The target was a glutaredoxin family protein, or possibly one domain of it, and the binder was a nanobody (VHH). All structures and effects on binding were computed, and none was tested by experiment.

Target sequence: MGHIIFYTQPNCSLCDDAKLQISFAQEDINIKVTEVNIQQDDVLNELYCLSVPVLIDKDTGETIQEGNIDFVTIINFFESKYE

Starting binder sequence: EVQLVESGGGLVQPGGSLRLSCAASGFPIDLFYMSWVRQAPGKGLEWIGRIELSGSTDYNPSLKSLVTISRDNSKNTLYLQMNSLRAEDTATYYCARSAGLPGGSPAAIIAAIDYWGQGTTVTVSS

Residues were numbered sequentially along each chain, without an antibody scheme. The target site took in a helical patch (Asp42, Val43, Leu44, Leu47), strand residues (Ile5, Tyr7, Thr34, Val36) and loop residues (Asp41, Lys58, Asp59, Gly61).

In the starting binder, CDR1 and CDR2 converged on target Lys58, with framework Arg71 placing a like charge nearby. Phe32 of CDR1 lay against target Leu44, while CDR3 met target Asp41 and Val43. Each variant was made from the best design so far, called the parent, and compared with it.

The binder was changed by P102A, and the prediction was a large impairment of binding. Pro102 in CDR3 had no stable contact with the target, yet the alanine variant could not be placed reliably. Proline restricts the backbone, so it may have held the loop in a useful shape, though the contacts did not explain the loss. The edit was dropped.

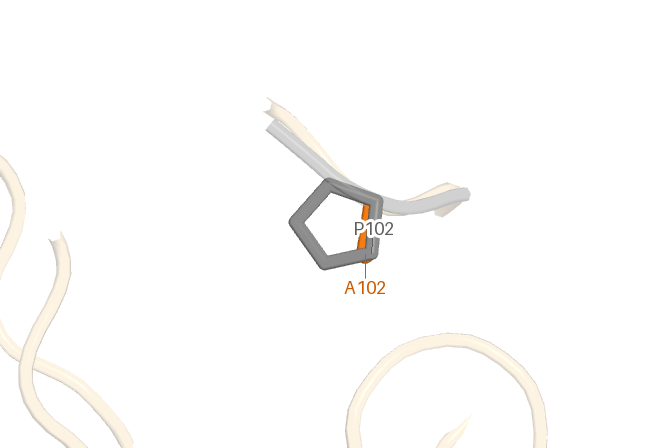
P102A laid onto the parent's pose, with the old side chain gray and the new one orange; target residues, blue in the close-ups, are too distant to appear here. In every panel, a dashed line is a polar contact in that particular model; the discussion ignores those that don't recur across predictions.

There was reason to expect that Y115V made binding weaker. Tyr115 in CDR3 had rested against target Val43, and with valine the model gave no dependable arrangement of the complex. The shorter side chain probably could not cover that hydrophobic spot as the ring had. Tyr115 stayed.

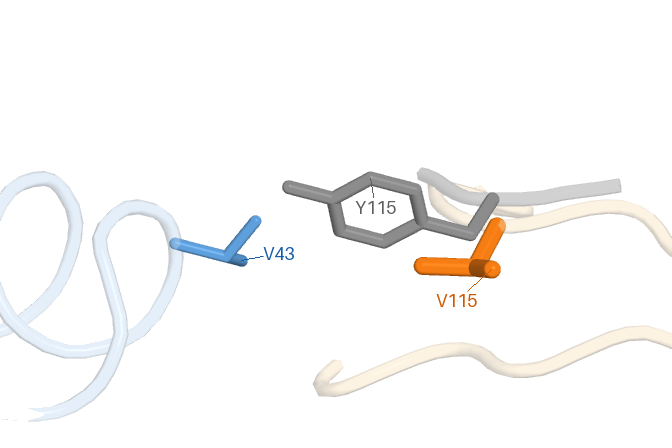
Y115V with target Val43.

In the L53W variant, predicted binding was much weaker than in the parent. Leu53 in CDR2 had lain against target Lys58 and made a backbone hydrogen bond with it. The tryptophan variant had no convincing pose, suggesting that the bulky, rigid indole fitted poorly where the chains came so close. It was set aside.

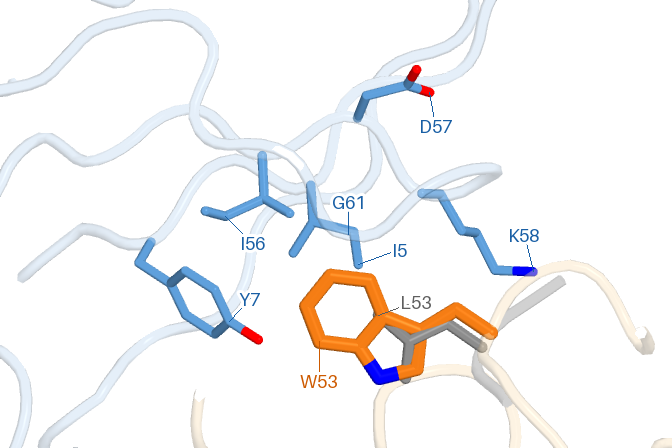
L53W among target Ile5, Tyr7, Ile56, Asp57, Lys58 and Gly61.

L53I was flagged for a predicted loss of affinity. In place of leucine's packing and backbone hydrogen bond with target Lys58, isoleucine only grazed that residue and target Ile5. The two side chains are isomers, so shape was the likely cause: isoleucine branches right beside the backbone. The parent kept Leu53.

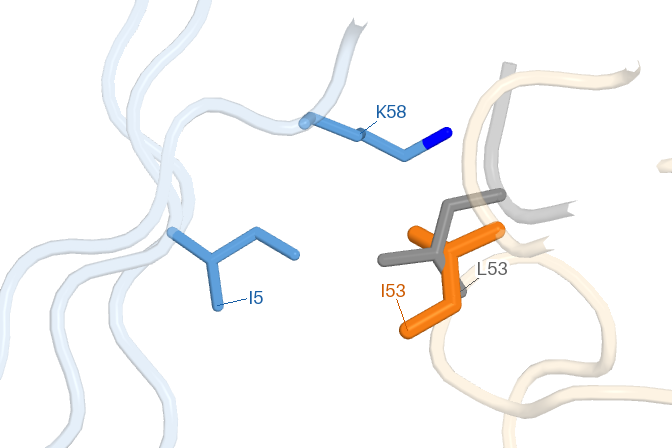
L53I with target Ile5 and Lys58.

For D30Y, the predicted outcome was a large loss of affinity. Asp30 in CDR1 had held target Lys58 through a salt bridge, a backbone hydrogen bond and packing. With tyrosine, the binder's placement became uncertain. A neutral ring cannot supply the countercharge to lysine, which plausibly accounted for the loss, and the edit was rejected.

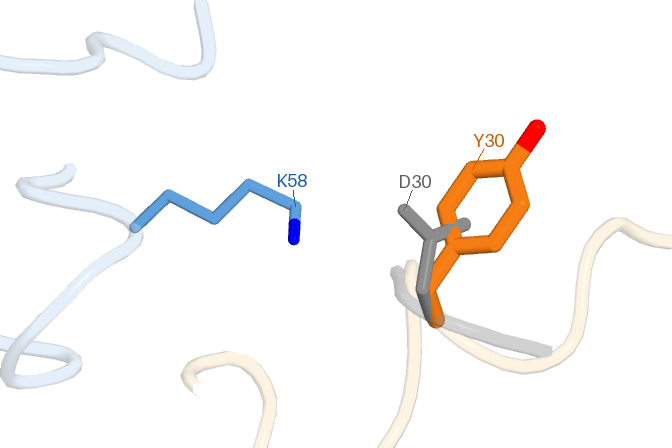
D30Y laid onto the parent's pose beside target Lys58.

L101P in the binder was expected to leave affinity about intact. Neither leucine nor proline at this CDR3 position touched the target consistently, and the loop apparently tolerated the added backbone restriction. With nothing gained, the parent was unchanged.

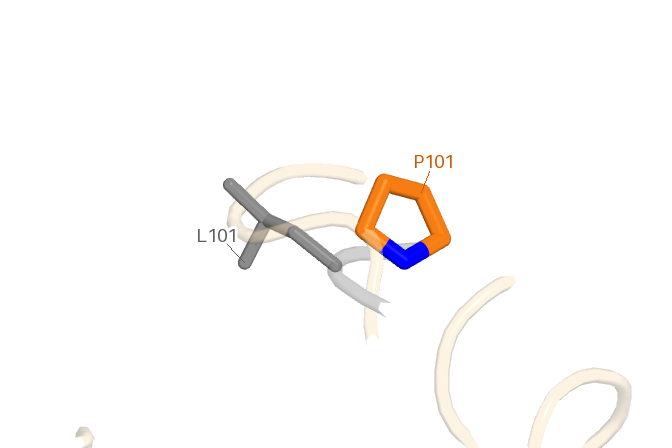
L101P, with no target residue near enough to be drawn.

The binder was changed by E52L, and the prediction was enhanced binding. Neither Glu52 nor Leu52 in CDR2 made a lasting target contact, so direct interactions did not explain the gain. Removing a negative charge may have suited this acidic target, or leucine may have steadied the loop carrying binder Leu53. This variant became the parent.

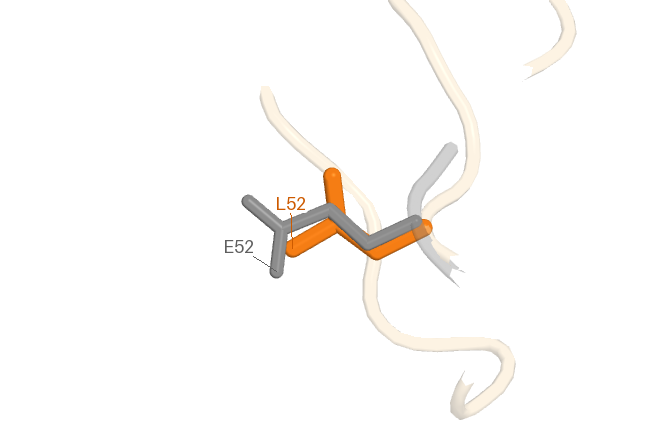
E52L, with no target residue near enough to be drawn.

There was reason to expect that S54Y made binding far weaker. Ser54 in CDR2 had sat against target Asp59, whereas the tyrosine variant found no well-defined position on the target. A small polar residue seemed to suit this close approach to the target loop, where an aromatic ring may have lacked room. Ser54 was retained.

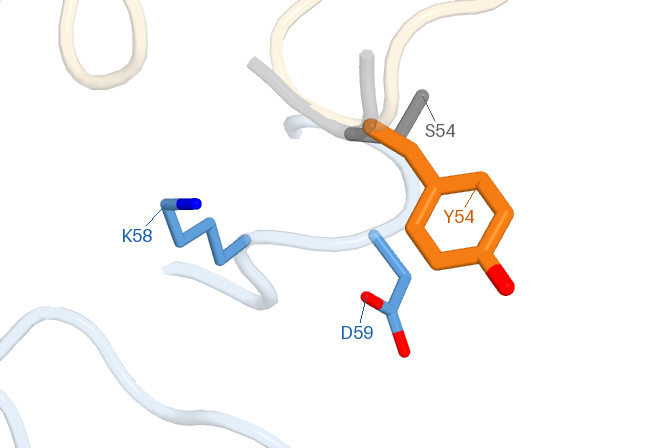
S54Y with target Lys58 and Asp59.

In the L31Q variant, modelled binding was far weaker than in the parent. Leu31 in CDR1 had nestled among target Ile5, Thr34 and Lys58, spanning the strands and the loop. Glutamine left the complex without a reliable pose. Its polar amide was probably a poor match for the nonpolar parts of those side chains, and the edit was discarded.

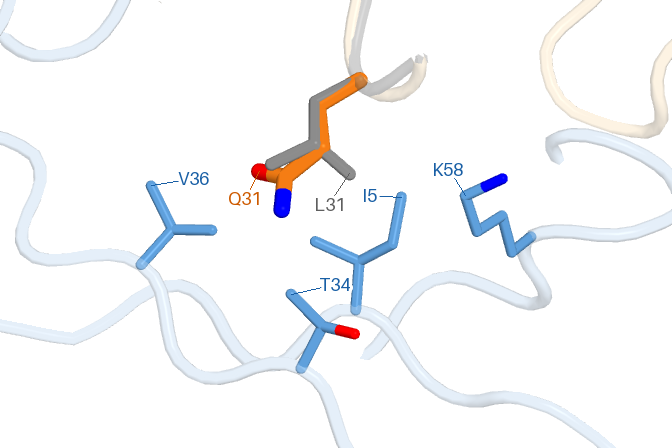
L31Q laid onto the parent's pose among target Ile5, Thr34, Val36 and Lys58.

L53M was flagged as making little difference to predicted affinity. Methionine preserved leucine's packing and backbone hydrogen bond with target Lys58 and also reached target Ile5. Its flexible, unbranched chain apparently fitted where tryptophan and isoleucine had not. The added contact brought no clear benefit, so Leu53 remained.

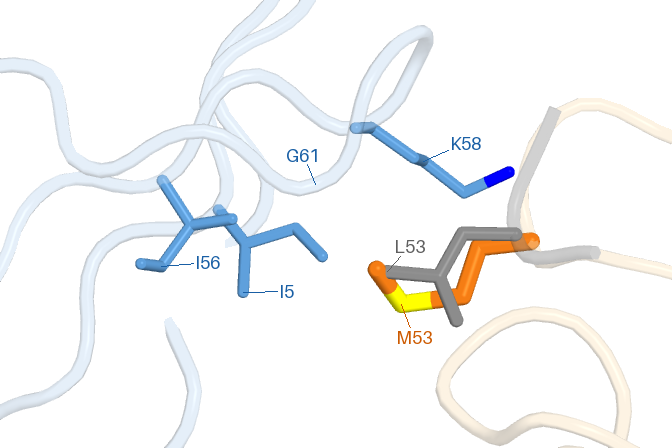
L53M with target Ile5, Ile56, Lys58 and Gly61.

For R97S, the predicted outcome was a steep loss of affinity. Arg97, at the base of CDR3, had formed a salt bridge with target Asp41. Serine has neither the charge nor the reach for that pairing, which may be why the variant could not be positioned with confidence. The edit was not kept.

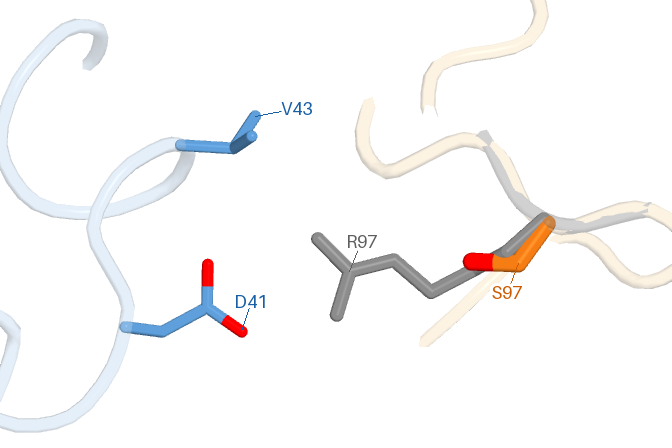
R97S laid onto the parent's pose near target Asp41 and Val43.

Y33F in the binder was expected to lower affinity sharply. Tyr33 in CDR1 had only brushed target Gly61, and phenylalanine made no persistent contact. So faint an interaction did not explain the size of the loss. Since the edit removed only a hydroxyl, that group may have helped organize the binder's own loops. Tyr33 stayed.

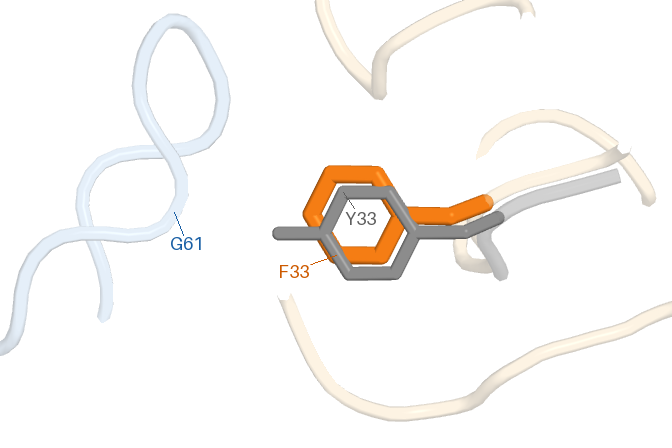
Y33F with target Gly61.

The binder was changed by D114M, and a severe impairment of binding was predicted. Asp114 in CDR3 had leaned on target Val43, and the methionine variant yielded no trustworthy pose. A hydrophobic residue might seem a better partner for valine, but the aspartate's compact size or charge may have supported the base of the loop. The edit was dropped.

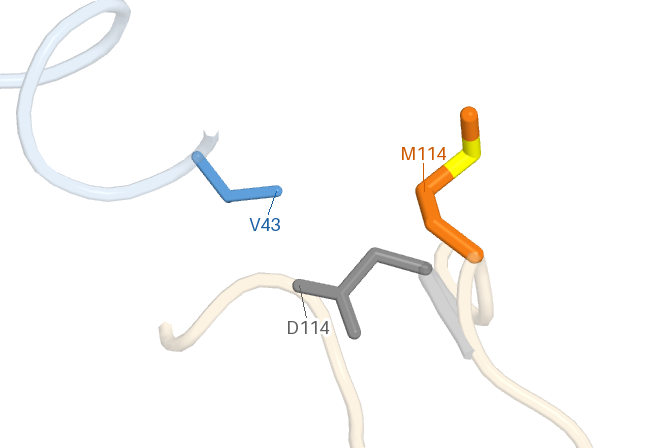
D114M laid onto the parent's pose beside target Val43.

There was reason to expect that R97Q made binding much weaker. The edit removed the arginine paired with target Asp41, and the binding arrangement was again unresolved. Glutamine is longer than serine and can donate hydrogen bonds, so the two losses together suggested a need for arginine's positive charge, its full length, or both. Arg97 was retained.

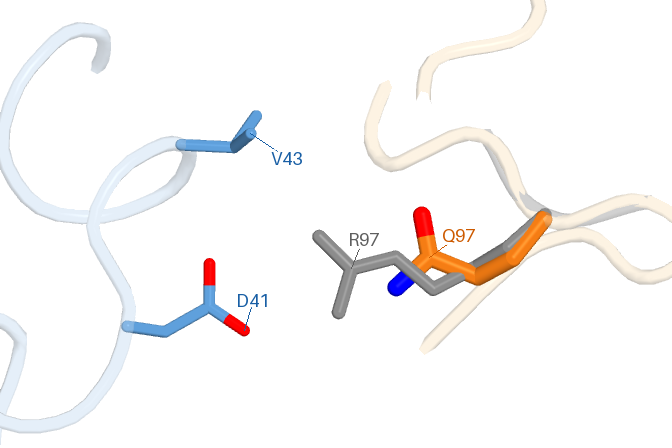
R97Q laid onto the parent's pose near target Asp41 and Val43.

In the A99P variant, computed binding was far weaker than in the parent. Ala99 in CDR3 had made glancing contact with target Val43, Leu44 and Leu47, while the proline variant had no secure placement. Proline removes a backbone hydrogen bond donor and limits backbone angles, which could have distorted the loop where it faced the helix. The variant was set aside.

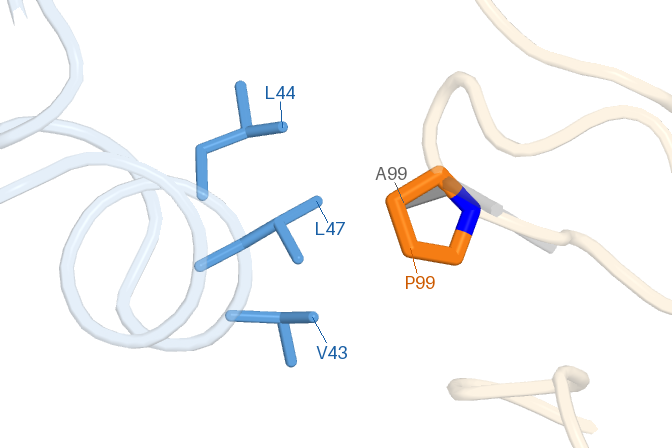
A99P with target Val43, Leu44 and Leu47.

G100T was flagged for a predicted gain in affinity. Gly100 in CDR3 had no consistent target contact, but threonine settled against target Leu47. Its methyl group offered a plausible partner for that hydrophobic helix residue, and replacing glycine may also have reduced the loop's flexibility. The edit joined E52L in the new parent.

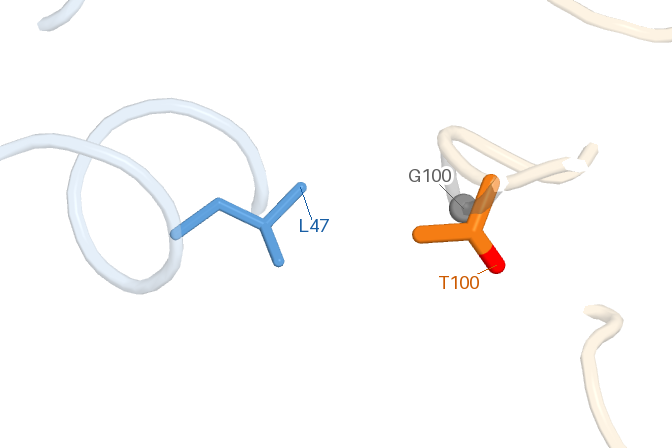
G100T with target Leu47.

For D114F, the predicted outcome was a large loss of affinity. Where binder Asp114 had met target Val43, phenylalanine gave no credible model of the interaction. A flexible and an aromatic hydrophobic replacement had now both fared badly, supporting the inference that this position favored a small or charged side chain. The edit was rejected.

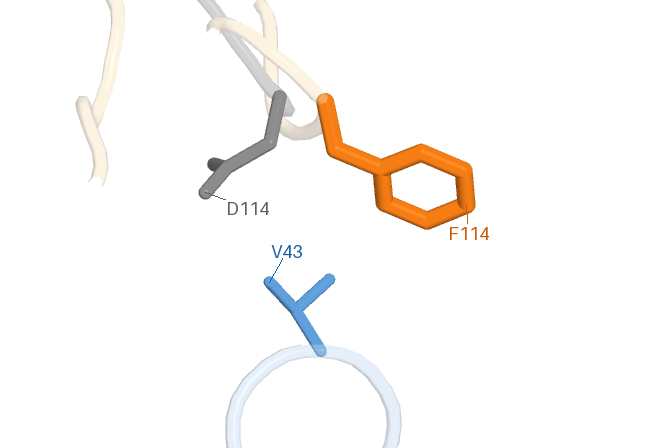
D114F with target Val43.

Y33N in the binder was expected to lower affinity. Asparagine lost tyrosine's light touch on target Gly61, and binder Leu53 also stopped packing against target Lys58. That indirect change suggested that Tyr33 helped position CDR2. Neither the ring of phenylalanine nor a small polar group had substituted for the whole tyrosine, which was kept.

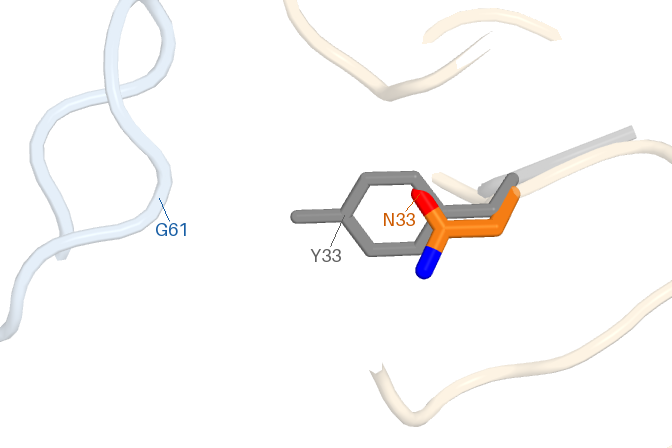
Y33N with target Gly61.

The binder was changed by F27V, with essentially no net effect on predicted binding. Phe27 in CDR1 had scarcely reached target Asp41, whereas valine packed against both Asp41 and target Leu44. The closer contacts did not yield an advantage, perhaps because the lost ring had contributed within the binder. The edit was not carried forward.

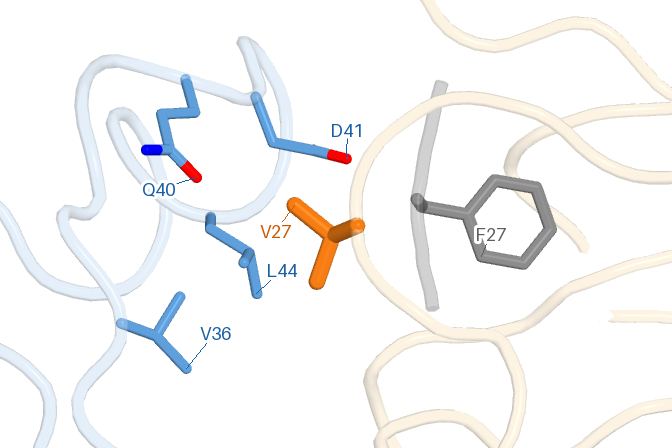
F27V with target Val36, Gln40, Asp41 and Leu44.

The best design overall was E52L/G100T, predicted to bind far better than the start, with an interface modelled at moderate confidence. It added the contact between binder Thr100 and target Leu47 and preserved the starting interactions, except that binder Tyr115 was no longer among the firm contacts.

Final binder sequence: EVQLVESGGGLVQPGGSLRLSCAASGFPIDLFYMSWVRQAPGKGLEWIGRILLSGSTDYNPSLKSLVTISRDNSKNTLYLQMNSLRAEDTATYYCARSATLPGGSPAAIIAAIDYWGQGTTVTVSS

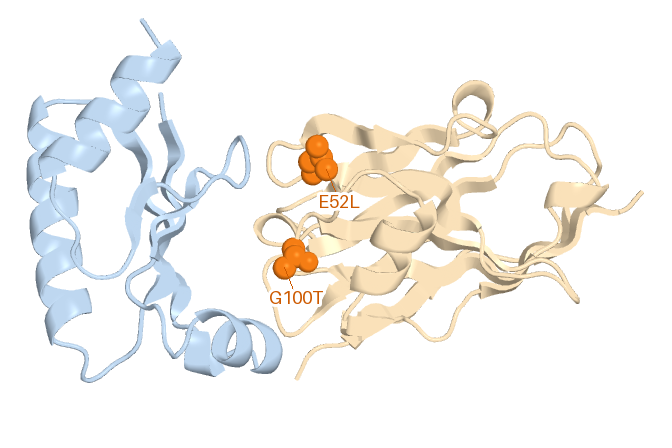
The whole final complex, with the target pale blue, the binder pale orange, and the side chains changed by E52L/G100T as orange spheres.

Taken together, the predictions favored a binder that met this target with complementary charges and closely fitted packing. The charged anchors were binder Asp30 against target Lys58 and binder Arg97 against target Asp41. Hydrophobic contact came from Leu31 near target Ile5 and Thr34, and from Phe32, which was never varied, on target Leu44. Binder position 53 suited leucine or methionine, and position 54 did better with small serine than with tyrosine. Facing the target helix, the preferred binder residues were Ala99, Thr100 and Asp114, with tyrosine favored over valine at 115 in the starting design.

The predictions also favored binder residues with little or no direct contact: Leu52 over glutamate, the complete tyrosine at 33, and proline at 102. They weighed against neutral replacements at either salt bridge, a polar residue at 31, bulky rings at 53 or 54, branching next to the backbone at 53, proline at 99, and large hydrophobic residues at 114. Positions 27 and 101 tolerated the edits tried, and extra contacts alone did not ensure better predicted binding.